The target was a (deoxy)nucleoside triphosphate pyrophosphohydrolase from an unclassified Pontibacter.

Target sequence: MIEVVAGIIQRSGMYLIARRAPGKSLAGFWEFPGGKLEAGETHEACLVRELKEELDLEVAVGAYIGESVFGEGENQVRLVAYAAHTKQEHITSTDHDQVRWVDIYEFGDYEFAPADMPIVKALLDRRIAIMEKLMNGLYN

Starting nanobody, numbered sequentially rather than by an antibody scheme: QVQLQESGGGLVQAGGSLRLSCAASGNTDSIDAMGWYRQAPGKEREFVAGINSRRTEYADSVKGRFTISRDNAKNTVYLQMNSLKPEDTAVYYCAAFPILTEADYWGQGTQVTVSS

Modelled complex:
């Protein structure tokens, strides 16, 4: 099992997603940025390190969002997602050929890596629940 | 942590207008939706208007009279209230609803009084 930590990076209601470069595994798929957990590393430390290495991005790590397990056997991947916050607008990447800030309702326009799809769904479900909470208060 | 501060309340004659503002500060990137609620004396707090990146929503009692808007650059949401009626008299609260945390945030409220 490979353990990967990913950042759900939000800025002004938009989410940072990145497309894997040609020559990488799953080239052309979109993902939430992150990387493999190293031995003895906390999830928070892993995310800070990976986002700095990959994107030159300084972040404050926030709440646990969710996790996904995909694949079988030795190739099984566990993706663990955390909220992350940055003030940086300009993003460069060593491992991605595109990096974009997107609205969550635009996620359907992007082909996400299979391990990321449960996280995409969880975020969409949360947005729906927020609107239901807001609207339920109206009719008391 | 998000802090919300309402302003723009006051006394106005029926038929008049007011514009409320709600300035958000702190970790505002986490906010997905914002809304206005009101509470008149002896009544329950009720939804007035809400806004997210896609749409706005209004209580039936204010449709056509009130308009919610948001300035993301200033982290501020507004409530333009036109054709005010005495029954609009209440304390108006701003609320913020983050997508990435469980906590909701509320302002301390601003008084709106509509005289007949």
């Amino acid at each position: 099992m490979i353990e990967v930590v990913a950042g759900i990076i939000q800025r002004s209601g938009m989410y940072l997603i990145a497309r894997r470069a040609p020559g990488k595994s799953l080239a052309g798929f979109w993902e939430f940025p992150g990387g493999k957990l190293e031995a003895g590393e906390t999830h928070e430390a892993c995310l800070v390190r990976e986002l700095k290495e990959e994107l030159d991005l300084e972040v404050a790590v926030g709440a646990y969002i969710g996790e996904s397990v995909f694949g079988e056997g030795e190739n099984q991947v566990r993706l663990v997602a955390y909220a992350a916050h940055t003030k940086q607008e300009h993003i460069t990447s060593t491992d991605h050929d595109q990096v974009r800030w997107v609205d969550i309702y635009e996620f359907g326009d992007y082909e996400f890596a299979p391990a990321d799809m449960p996280i995409v769904k969880a975020l969409l479900d949360r947005r729906i629940a927020i609107m239901e909470k807001l609207m339920n208060g109206l009719y008391n | 942590q998000v802090q919300l501060q309402e302003s723009g309340g006051g006394l106005v004659q029926a038929g008049g207008s007011l514009r409320l503002s709600c300035a958000a500060s702190g970790n505002t990137d986490s906010i997905d939706a914002m809304g206005w609620y009101r509470q008149a004396p002896g009544k329950e707090r009720e939804f007035v208007a809400g806004i997210n990146s896609r749409r706005t929503e209004y209580a039936d009692s204010v449709k056509g009279r009130f308009t919610i808007s948001r300035d993301n650059a200033k982290n501020t949401v507004y409530l333009q209230m036109n054709s005010l009626k005495p029954e609009d008299t209440a304390v108006y609260y701003c609320a913020a609803f983050p997508i990435l945390t469980e906590a909701d945030y509320w302002g301390q409220g601003t008084q709106v009084t509509v005289s007949s």

All structures and effects on binding described here came from computation, not experiment.

The first variant, D32N, neutralized a CDR1 aspartate that lay against target R127 and I130 and formed a salt bridge with the arginine. It was predicted to weaken binding, and the starting sequence remained the working design. N32 only grazed target I104, Y105, R127 and I130, while binder Y37 gained contact with target L134. The amide probably could not replace the lost charge pairing.

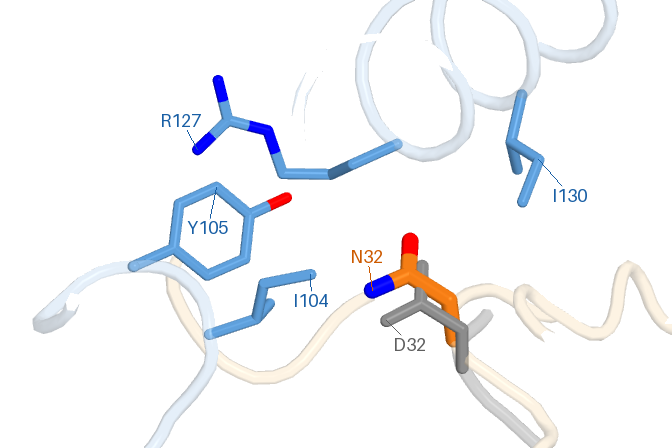
D32N near target I104, Y105, R127 and I130, with the old side chain in gray, the new one in orange and target residues in blue. Each close-up shows one of several predicted models, with close polar atoms joined by dashes; the text goes by what most predictions agree on, which may be fewer bonds.

N52G/L100N removed a CDR2 side chain that brushed target Y105 and M131 and replaced a CDR3 leucine seated against target I8, Q10, I65 and A83. The pair scored far below the working design, and no reliable binding arrangement emerged. A polar amide would plausibly suit the leucine's largely hydrophobic patch poorly, although the glycine may also have contributed.

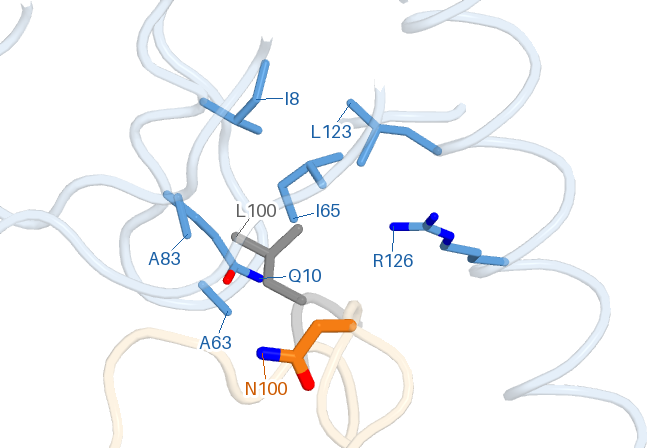
L100N among target I8, Q10, I65 and A83.

F97Y added a hydroxyl to the CDR3 ring resting on I130, K133 and L134 of a target helix. The modelled interface improved, and this variant became the working design. Y97 kept the same partners, and binder I99 gained contact with target Y15. Tyrosine preserved the aromatic packing and may have shifted the loop subtly, but no specific hydroxyl interaction explained the gain.

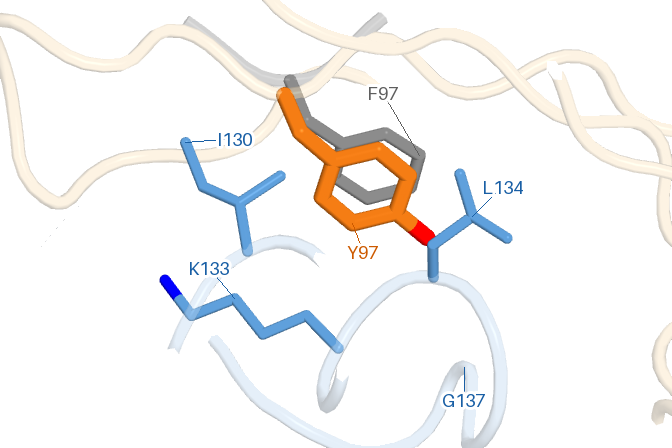
F97Y beside target I130, K133 and L134.

In D32V/G50L, hydrophobic side chains replaced binder D32, then lying against target I130, and G50 of CDR2, which scarcely reached target L134. The result was a much poorer predicted binder that could not be placed on the target with confidence. Leucine may have crowded the space left by glycine, or valine may have removed useful polarity; the two effects could not be separated.

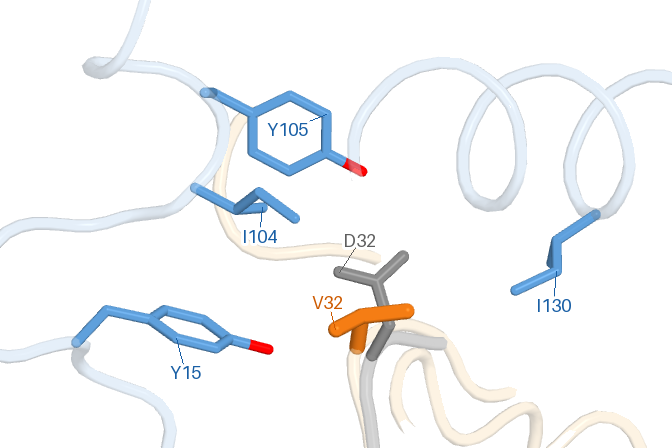
D32V with target Y15, I104, Y105 and I130.

N52L replaced the CDR2 asparagine, which by then hydrogen-bonded to target Y105. It was predicted to strengthen binding and was carried forward. L52 nestled against target Y105 and M131, suggesting that this aromatic and methionine surface suited a nonpolar partner. In CDR1, D29 gained a salt bridge to target K87, S30 a contact with target H85, and D32 a hydrogen bond to target Q10. Meanwhile, binder R54 left target Y105, and binder I99 left target Y15 and I130.

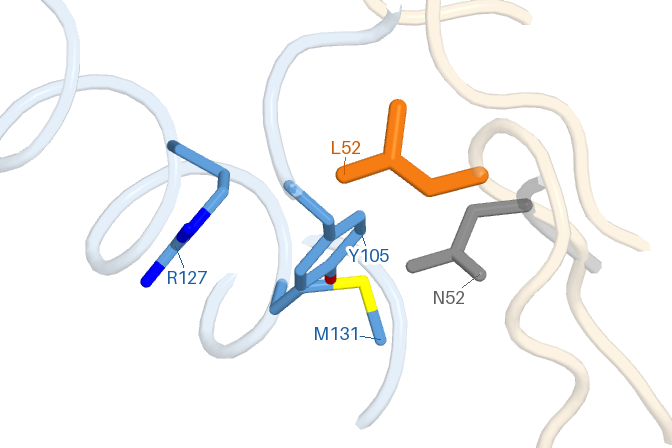
N52L next to target Y105, R127 and M131.

I51L/R55G altered CDR2 at I51, which was marginally in touch with target L134, and at R55, which leaned on target Y105. The modelled interface deteriorated. Neither new residue held a steady target contact, and binder L52 lost target Y105 while gaining L134. Binder D29 and S30 also lost their links to target S12 and H85, respectively. The pair may have loosened the loop's fit around target Y105.

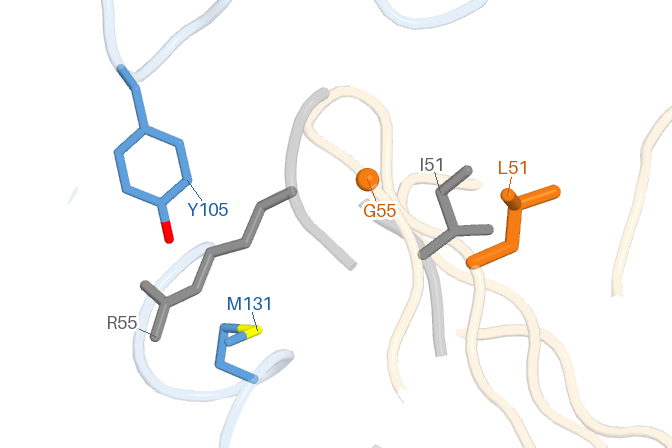
I51L/R55G with target Y105 and M131.

R54G/I99L removed a CDR2 arginine that formed salt bridges with target D103 and E106. It also reshaped a CDR3 residue that contacted target I104, R126 and R127 and bonded to R126 through its backbone. Predicted binding was essentially unchanged, and the pair was not adopted. L99 kept the packing partners, G54 had no stable contact, and binder S53 lost its hydrogen bond to target D103. Either those polar interactions contributed little, or gains such as binder A33 meeting target I130 offset their loss.

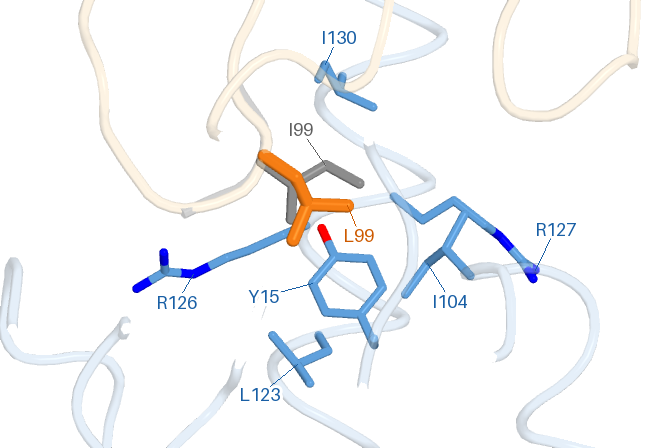
I99L among target I104, R126, R127 and I130.

G35D/S53D placed aspartates at G35 in CDR1, which lightly touched target L134, and at S53 in CDR2, which hydrogen-bonded to target D103 and lay against Y105. The variant was predicted to impair binding severely and yielded no dependable model of the complex. Repulsion between binder D53 and target D103 was one plausible cause, and a charge beside the target's hydrophobic L134 was another.

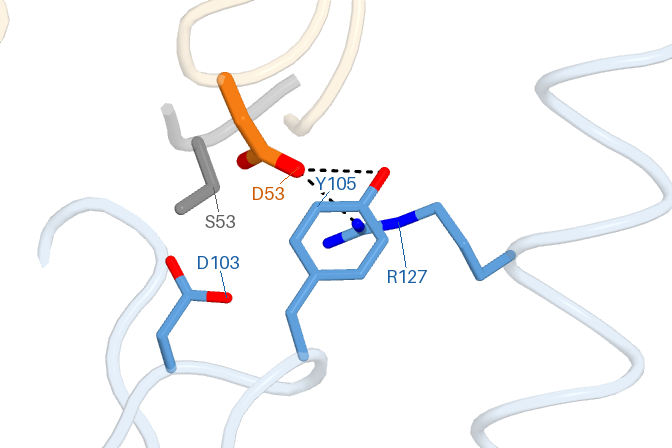
S53D near target D103, Y105 and R127.

S30T added a methyl group to the CDR1 serine adjoining target H85. It scored about level with the working design, which was retained. T30 met the same histidine, so the extra methyl apparently found little to do.

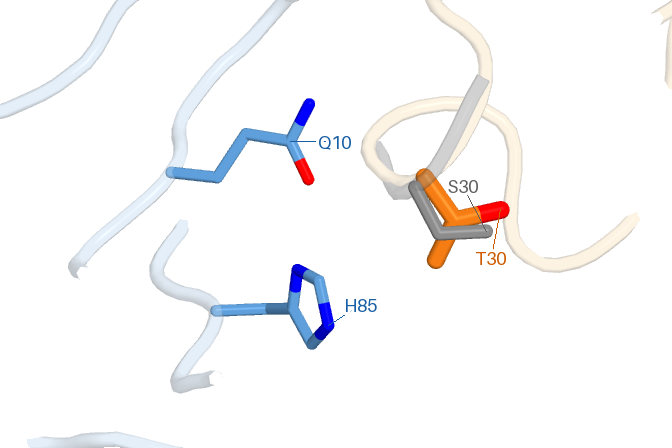
S30T beside target Q10 and H85.

L52W/S53T enlarged the CDR2 leucine on target Y105 and M131, together with the serine that bonded to target D103 and also touched Y105. This was a poorer predicted binder. W52 lay on target M131 and L134, and T53 kept the hydrogen bond, but neither retained Y105. Binder D32 regained its salt bridge to target R127, while binder D29 lost target S12 and K87. The combined bulk probably disturbed the seating of both CDR1 and CDR2.

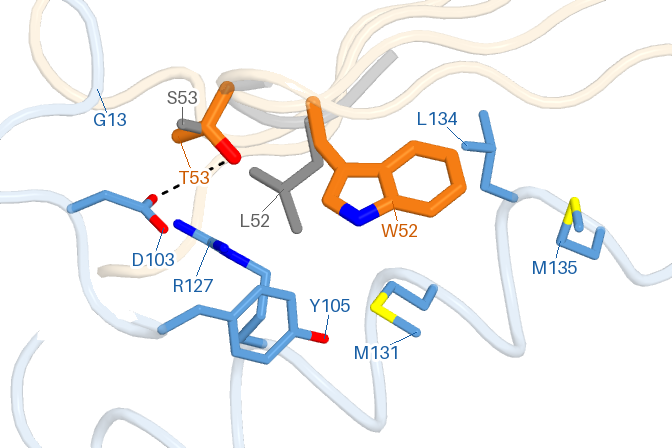
L52W/S53T with target D103, Y105, M131 and L134.

S30T/P98T revisited the serine beside target H85 and also replaced a CDR3 proline that skimmed target I130. The pair was predicted to improve binding, and both substitutions entered the working design. Each threonine kept its predecessor's contact, but binder E102 now rested against target R126 and formed a salt bridge with it. Because S30T alone had been neutral, P98T was the likelier cause, perhaps by freeing the CDR3 backbone to reposition E102.

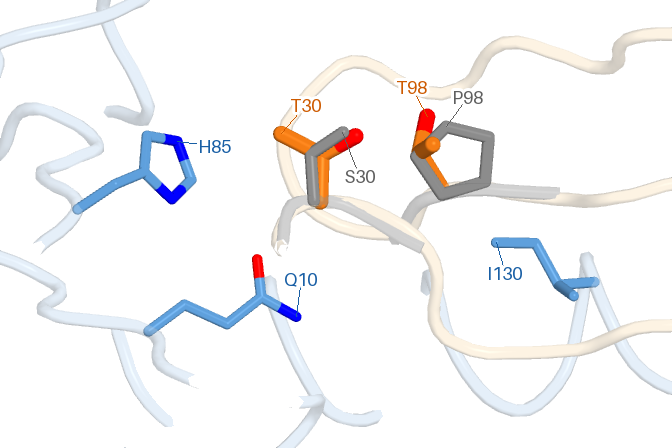
S30T/P98T with target Q10, H85 and I130.

Y97E exchanged the CDR3 ring covering target I130, K133 and L134 for an acidic side chain. The modelled interface deteriorated sharply, even though E97 formed a salt bridge with target K133 and still reached I130 and L134. The ion pair seemed a poor substitute for a broad aromatic face on this mostly nonpolar stretch of helix.

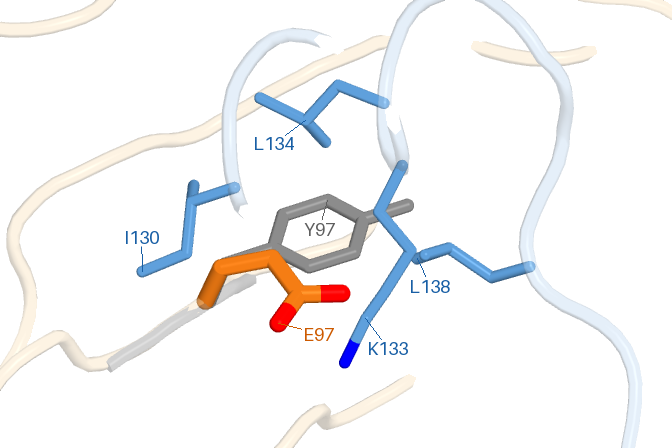
Y97E beside target I130, K133 and L134.

G35R/L100F changed the CDR1 glycine at the edge of target L134 and the CDR3 leucine on target I8, Q10, Y15, I65 and A83, whose backbone bonded to target R126. It was predicted to weaken binding greatly. The nanobody shifted, with R35 against target L134 and F100 on a neighbouring target surface of A60, V61, G62, A83, A84 and H85. Binder D32 lost its hydrogen bonds to target Q10 and Y15. Either larger side chain might have been unable to fit the original arrangement.

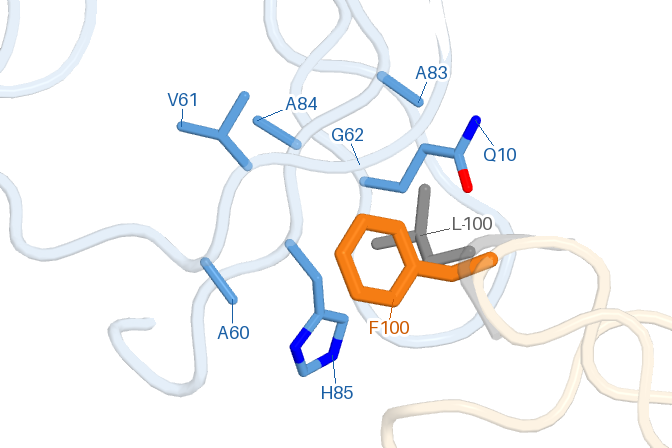
L100F, with the old binder laid onto the new pose, near target A60, V61, G62, A83, A84 and H85.

G35E changed only that glycine, with its faint contact to target L134. The variant scored below the working design. E35 merely brushed target M131 and L134, yet the nanobody shifted again. Its framework Y37 gave up packing and a hydrogen bond with target L134, while new framework contacts formed with target L138 and Y139. As the aspartate and arginine variants had also suggested, this position seemed to have little room for a charged side chain.

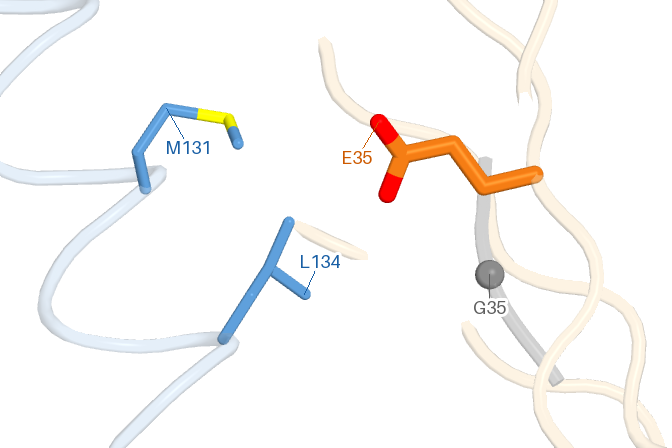
G35E near target M131 and L134.

T30S restored the original CDR1 serine where threonine lay against target H85. Predicted binding hardly changed, and T30 was kept. S30 only grazed target Q10, while binder I99 gained contact with target L123. This supported the inference that P98T accounted for the earlier gain.

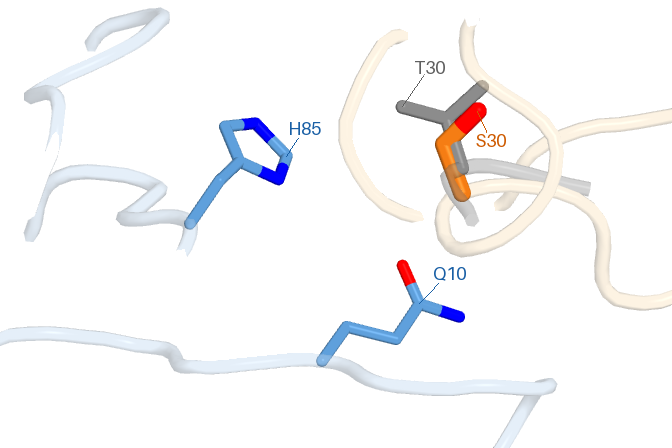
T30S beside target Q10 and H85.

Y97W/T101W introduced tryptophans into CDR3 at the tyrosine on target I130, K133 and L134 and at a threonine just within reach of target A63. The variant was a far poorer predicted binder. W97 lay on target L134 and L138, W101 took over target I130 and K133, and binder D104 lost its salt bridge to K133. The large rings probably rearranged the loop, though neither could be blamed individually.

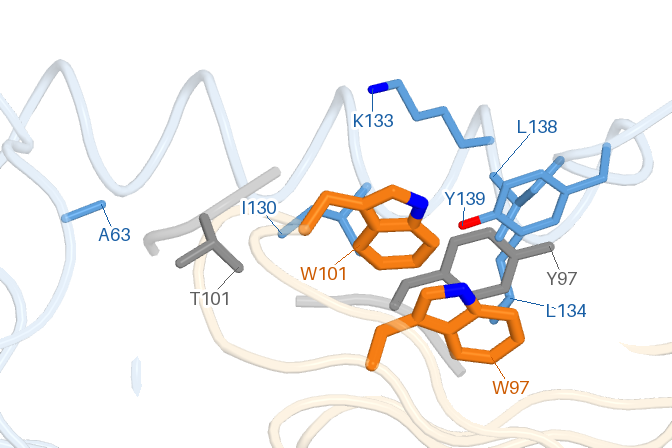
Y97W/T101W with target A63, I130, K133, L134 and L138.

The best design overall carried S30T/N52L/F97Y/P98T. It scored far above the starting nanobody, and its interface was predicted with confidence.

Final sequence: QVQLQESGGGLVQAGGSLRLSCAASGNTDTIDAMGWYRQAPGKEREFVAGILSRRTEYADSVKGRFTISRDNAKNTVYLQMNSLKPEDTAVYYCAAYTILTEADYWGQGTQVTVSS

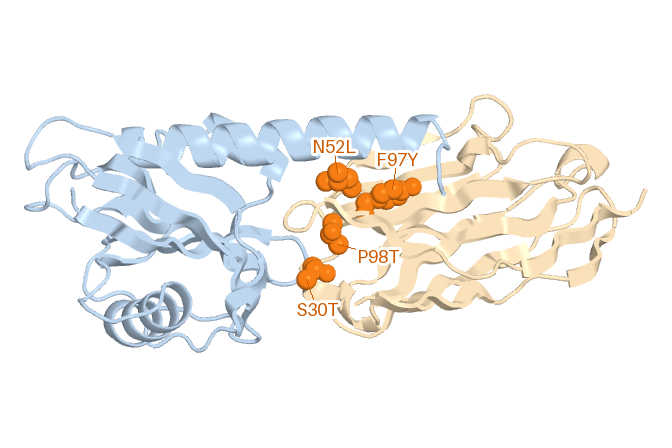
The whole final complex, with the target in pale blue, the binder in pale orange and side chains differing from the start as orange spheres.

The predictions favored a binder that covered the target's nonpolar surfaces with side chains of matching size. The clearest preferences were tyrosine at binder position 97, against target I130, K133 and L134, and leucine at 52, against target Y105 and M131. Binder L100 occupied the strand surface around target I8, I65 and A83, although its replacements were tested only in pairs. Isoleucine or leucine appeared acceptable at binder position 99, and framework Y37 and F47 extended the cover over target L134.

Polar interactions surrounded this packing. Binder D32 bonded to target Q10 and Y15, binder S53 to target D103, and the acidic binder residues E102 and D104 paired with target R126 and K133, respectively. In the nanobody, the predictions favored threonine over proline at 98, glycine at 35, and either serine or threonine at 30. They disfavored charged side chains at 35, glutamate at 97 and asparagine at 32. Less certainly, since these came with other substitutions, they also argued against an acid facing target D103, the loss of binder R55 or L100, and tryptophan at binder positions 52, 97 or 101.